Shaping a nanobody against an ArsR family regulator

Our target was an ArsR family transcriptional regulator from Bacteriovoracales, possibly a single domain of it. The site spanned helices near its C-terminus and an acid-rich stretch earlier in the chain.

The target sequence: MNKVLKKAPIVAENLKLLAHEGRLKILCFLCDGEKSVSELEELTQLSQSQISQYLKKFEDKKIVRIRKDGKWSYYQICDQKMYSLIQSLHDIYCN

The starting nanobody: QVQLVESGGGLVQPGRSLRLSCAASGYSFSFFLMAWYRQAPGKQRELVASIRSSGRANYADSVKGRFTISRDNGKNTVYLQMNSLKPEDTAVYYCNVGIEFYWGQGTQVTVSS

Residues are numbered sequentially along each chain, without an antibody scheme. All structures and binding effects here were computed, and none has been tested experimentally. Each round made substitutions in the baseline, the best binder so far.

We began with F101T in CDR3, where the binder's Phe101 lay against the target's Cys78, Asp79, Gln80 and Tyr83. Given this substitution, the binder was predicted to bind far worse. No reliable pose emerged, perhaps because a short, beta-branched threonine covered that patch poorly.

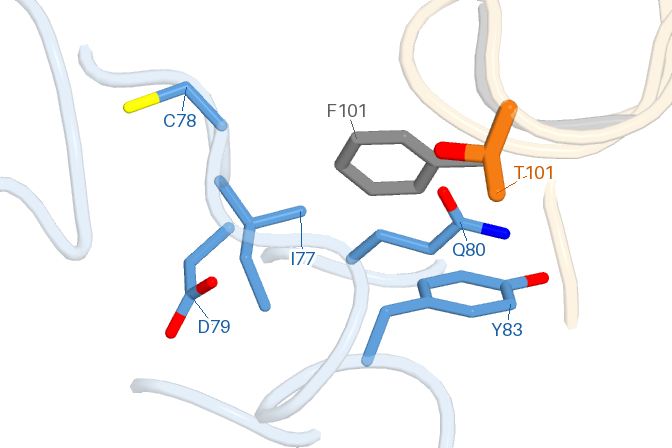
F101T overlaid on the baseline pose near target Cys78, Gln80 and Tyr83, with the old side chain gray, the new one orange and target residues blue. Here and below, any dashes link polar atoms that lie close in one sampled model; only those that persist from model to model count as bonds in the text.

Next came Y27E/Y102F. In CDR1, Tyr27 rested on the target's Gln87 and Asp91, while Tyr102 in CDR3 touched target Tyr83 and hydrogen-bonded to Ser84. The computed outcome was strongly negative for binding, and the complex could not be placed confidently. Either an acid near Asp91 or the missing hydroxyl at 102 could have been responsible.

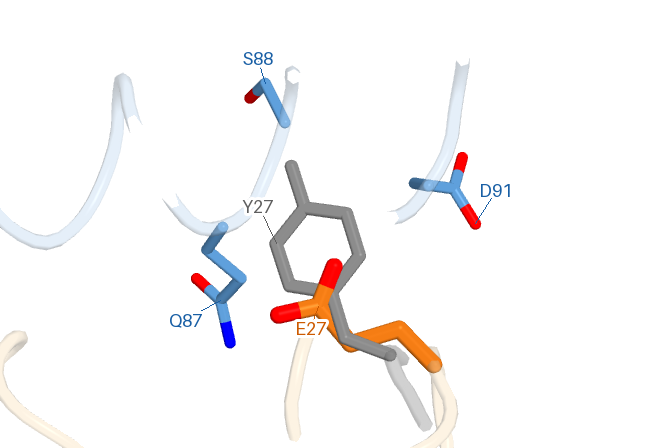
Y27E overlaid on the baseline pose near target Gln87 and Asp91.

Y27E/F31P combined the same glutamate with replacing Phe31, a CDR1 ring that leaned on the target's His90. With these introduced, binding was expected to weaken sharply. Again there was no dependable pose. Suspicion fell on the shared glutamate, though proline could also have distorted the loop.

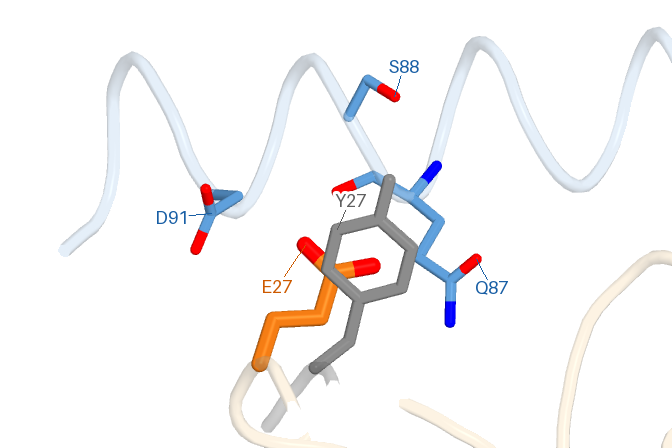
Y27E superimposed on the baseline pose beside target Gln87, Ser88 and Asp91.

S53L/Y102M changed Ser53 in CDR2, which hydrogen-bonded to the target's Asp32 through backbone and side chain, along with Tyr102, the partner of target Tyr83 and Ser84. Against the baseline, this variant ranked far lower for predicted binding. Its pose was uncertain. Both substitutions removed a hydrogen-bonding hydroxyl, and either loss may have mattered.

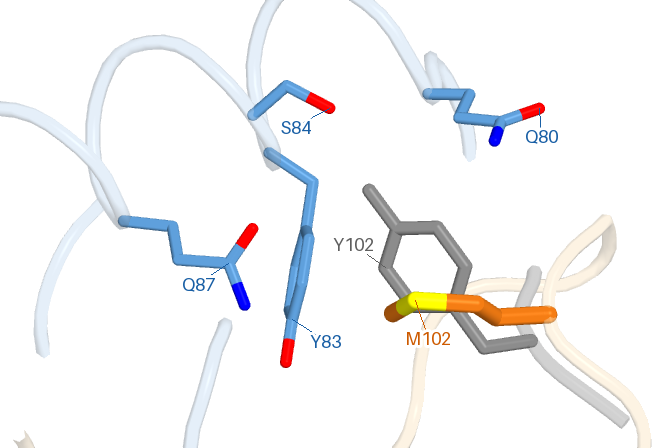
Y102M overlaid on the baseline pose near target Tyr83, Ser84 and Gln87.

F29T replaced a CDR1 ring that only grazed the target's Tyr83 and Gln87. According to the model, it greatly decreased binding, leaving no trustworthy pose. Such faint contacts did not explain the drop, so Phe29 may have been supporting the loop's shape.

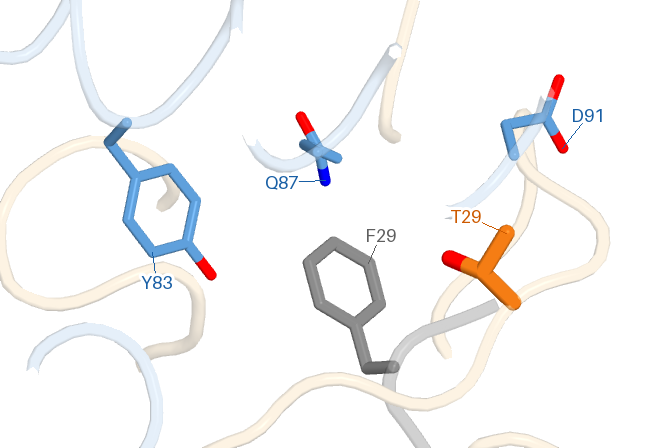
F29T overlaid on the baseline pose near target Tyr83 and Gln87.

Then came F32L, at a CDR1 ring nestled against the target's Cys31, Tyr83, Gln87 and His90. With leucine, the binder was predicted to bind worse. Leu32 kept Cys31 and Tyr83 but missed Gln87 and His90, suggesting that the ring's reach mattered.

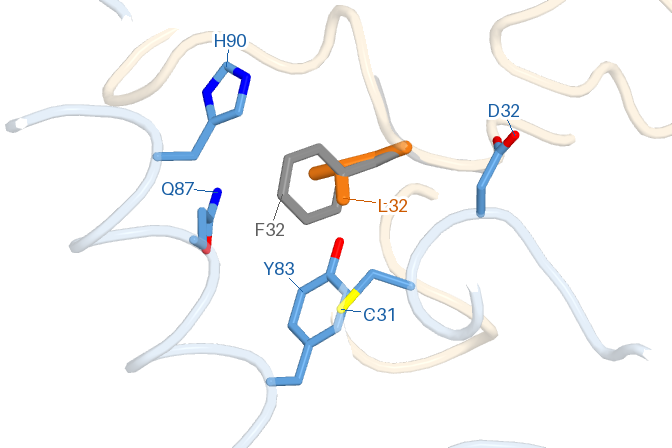
F32L with target Cys31, Tyr83, Gln87 and His90.

Y27S/R52E altered Tyr27, still on the target's Gln87 and Asp91, and Arg52 in CDR2. That arginine formed a salt bridge with target Glu39 and bonded to the Glu34 backbone, but sat near the positive Lys35. The computed outcome was positive for binding, and this became the baseline. Ser27 hydrogen-bonded to Gln87 and Asp91, Glu52 paired with Lys35 despite the nearby target Asp32, and binder Phe31 gained target Cys94. Better polar matching at either position could explain the gain.

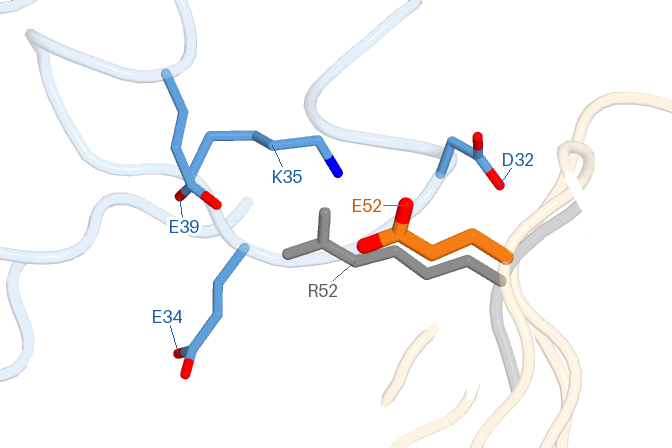
R52E with target Asp32, Glu34, Lys35 and Glu39.

S27I/F31M replaced that serine, bonded to the target's Gln87 and Asp91, and the ring lying on target His90 and Cys94. Binding was expected to weaken greatly. Ile27 touched the same partners without hydrogen bonds, Met31 kept only His90, and binder Phe29 slipped off Gln87. Lost bonding and thinner packing probably both contributed.

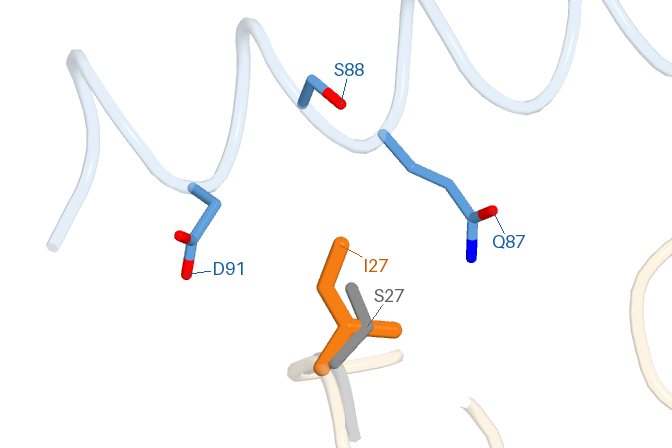
S27I with target Gln87, Ser88 and Asp91.

F101H revisited the ring covering the target's Cys78 through Gln80 and Tyr83. The variant ranked about equally for predicted binding, so the baseline stayed. His101 packed only against Gln80, and the salt bridge from binder Glu100 to target Arg65 disappeared. New packing, including binder Ile99 against target Ile77, may have compensated.

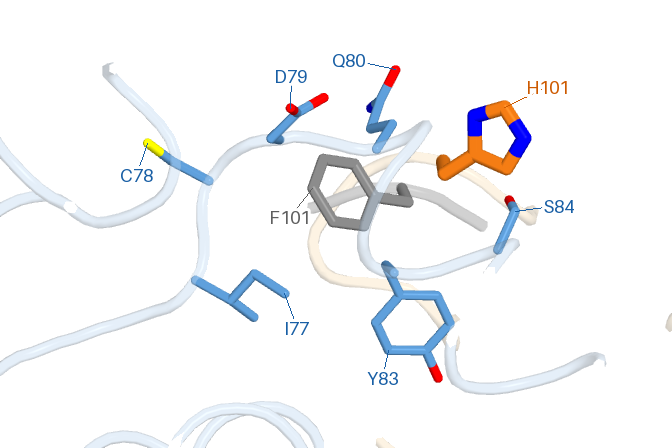
F101H with target Cys78, Asp79, Gln80 and Tyr83.

F32I/L33F changed neighbors in CDR1. Phe32 sat among the target's Cys31, Tyr83, Ile86, Gln87 and His90. Leu33 packed against target Asp32 and Gly33, and its backbone bonded to Asp32 and the Cys31 backbone. In the model, this pair decreased binding severely. Ile32 scarcely reached the target and Phe33 lost those backbone bonds, which suggested a loop no longer properly seated.

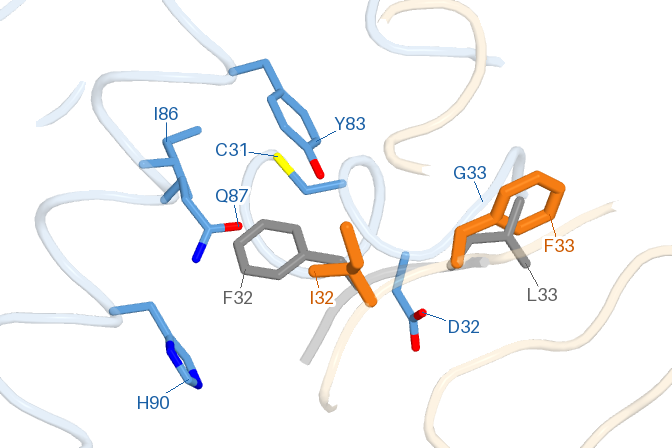
F32I/L33F with target Cys31, Asp32, Gly33, Tyr83, Gln87 and His90.

F31Y added a hydroxyl to the ring on the target's His90 and Cys94. The binder was predicted to bind about as well as before, and we kept phenylalanine. Tyr31 held the same contacts, so the hydroxyl apparently added little.

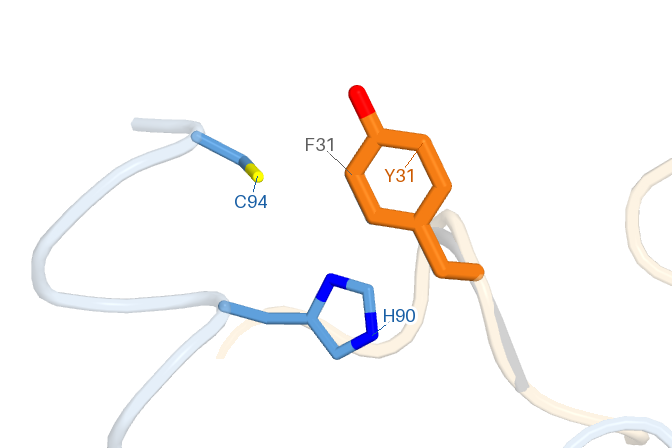
F31Y with target His90 and Cys94.

E52L/F101V replaced the glutamate paired with the target's Lys35 and the ring on target Cys78 through Gln80 and Tyr83. The computed outcome was heavily negative for binding, with no credible pose. Leucine could not form the salt bridge, and valine was beta-branched like the earlier threonine, so either was a plausible cause.

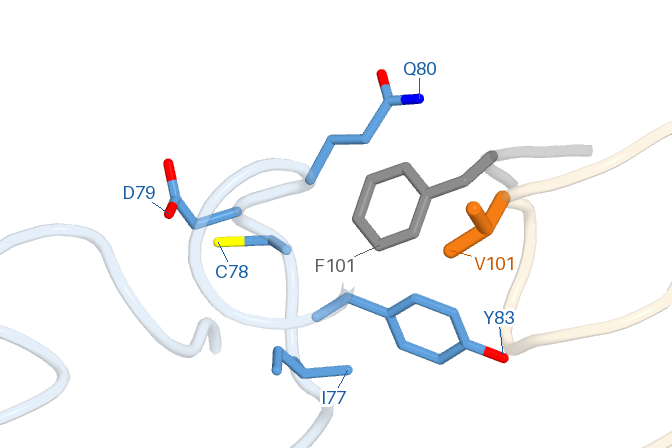
F101V overlaid on the baseline pose near target Cys78, Gln80 and Tyr83.

I99P changed a CDR3 isoleucine that touched the target's Gln76. With proline introduced, binding was expected to improve, and the substitution joined the baseline. Pro99 kept Gln76 and added target Ile77. Its ring may also have stiffened the loop in a useful shape.

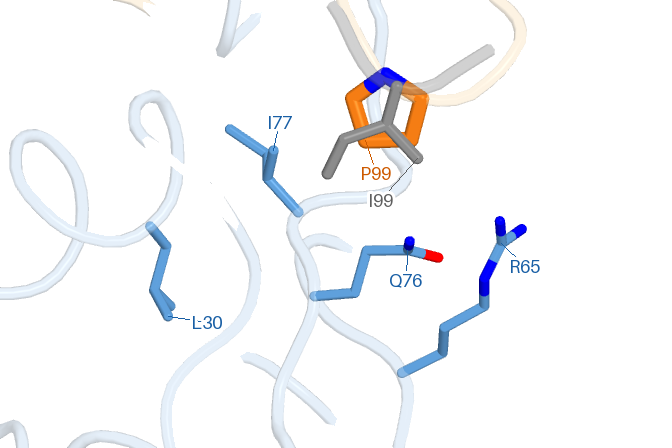
I99P with target Gln76 and Ile77.

S28Y/L33F replaced a CDR1 serine that merely brushed the target's Gln87, Asp91 and Asn95, and the leucine whose backbone bonded to target Cys31 and Asp32. The variant ranked far lower for predicted binding. Tyr28 stayed peripheral, while Phe33 kept the Asp32 bond but lost the one to Cys31, possibly because its bulk shifted the backbone.

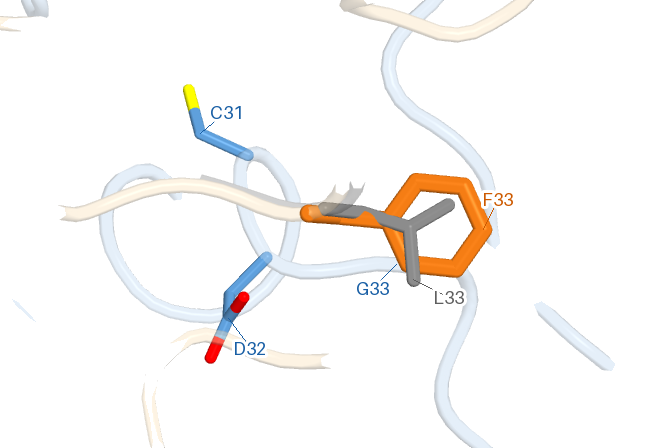
L33F with target Cys31, Asp32 and Gly33.

L33H/S53R changed the leucine and serine that both hydrogen-bonded to the target's Asp32. According to the model, binding fell steeply. His33 lost the backbone bonds to target Cys31 and Asp32, and Arg53 kept only its backbone bond, forming no salt bridge. The acid seemingly needed well-placed donors more than a nearby positive charge.

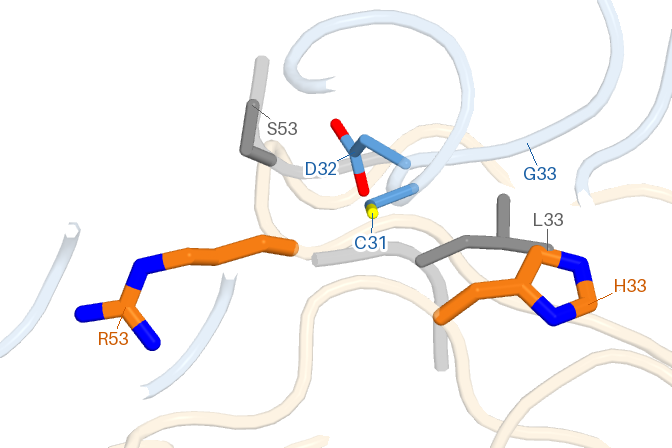
L33H/S53R with target Cys31, Asp32 and Gly33.

F32Y/L33V altered the ring between the target's Cys31 and His90, and the adjacent leucine bonded to Cys31. The binder was predicted to bind much worse. Tyr32 gained hydrogen bonds to target His90 and the Gln87 backbone but lost Ile86, and Val33 lost the Cys31 bond. That bond had vanished with every replacement of Leu33, making it a likely factor, although position 33 was never changed alone.

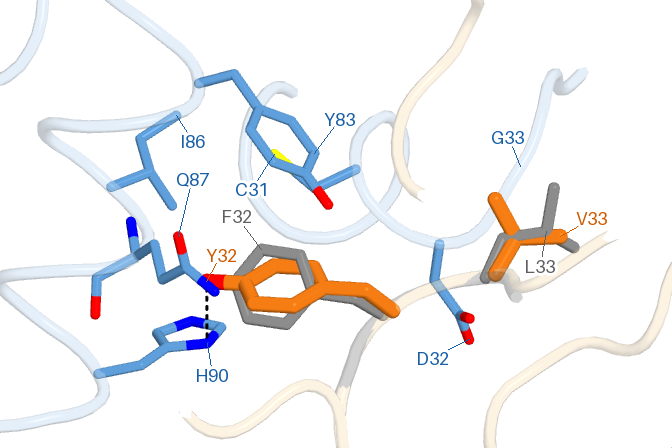
F32Y/L33V with target Cys31, Asp32, Ile86, Gln87 and His90.

E100D/F101L shortened the CDR3 acid paired with the target's Arg65 and replaced the ring on target Cys78 through Gln80 and Tyr83. The computed outcome was positive for binding, and both substitutions were kept. The salt bridge went, but the backbones of Asp100 and Pro99 now bonded to Gln80. Leu101 packed against Gln80 and Tyr83, and Pro99 reached Cys78. The loop appeared to settle more snugly, though neither substitution could be credited alone.

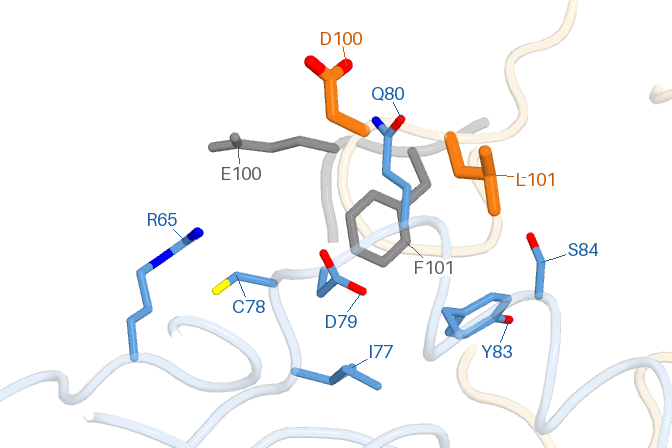
E100D/F101L with target Arg65, Cys78, Gln80 and Tyr83.

That design, carrying Y27S/R52E/I99P/E100D/F101L, was the best overall. It had a confidently modeled interface and ranked far above the start for predicted binding.

Its sequence: QVQLVESGGGLVQPGRSLRLSCAASGSSFSFFLMAWYRQAPGKQRELVASIESSGRANYADSVKGRFTISRDNGKNTVYLQMNSLKPEDTAVYYCNVGPDLYWGQGTQVTVSS

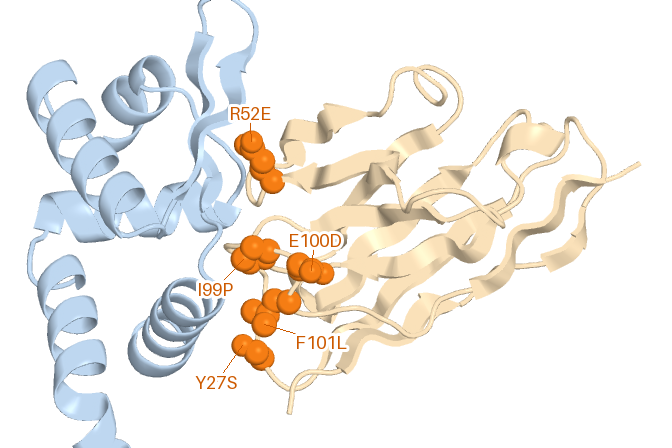
The final complex, with the target pale blue, the binder pale orange and side chains differing from the start as orange spheres.

So what did this target want? In CDR1, the predictions favored phenylalanine at binder position 32, spanning the target's Cys31, Tyr83, Gln87 and His90, and leucine at 33, with its backbone bonded to Cys31 and Asp32. They also favored phenylalanine at 29, an aromatic ring at 31 against His90, and a small hydrogen-bonding residue at 27 facing Gln87 and Asp91.

In CDR2, the favored design matched Glu52 to the target's Lys35, Ser53 to Asp32 and the unvaried Arg56 to Glu39. In CDR3, it used Pro99, Asp100 and Leu101 around target Gln80 and Tyr83, and retained Tyr102, now bonded to target Gln87. Position 101 needed no aromatic ring, and the Arg65 salt bridge was dispensable.

The predictions argued against shrinking the rings at 29 or 32, or putting threonine at 101. On the weaker evidence of paired substitutions, they also discouraged valine at 101, glutamate or isoleucine at 27, replacing Leu33, and removing the hydroxyls at 53 and 102.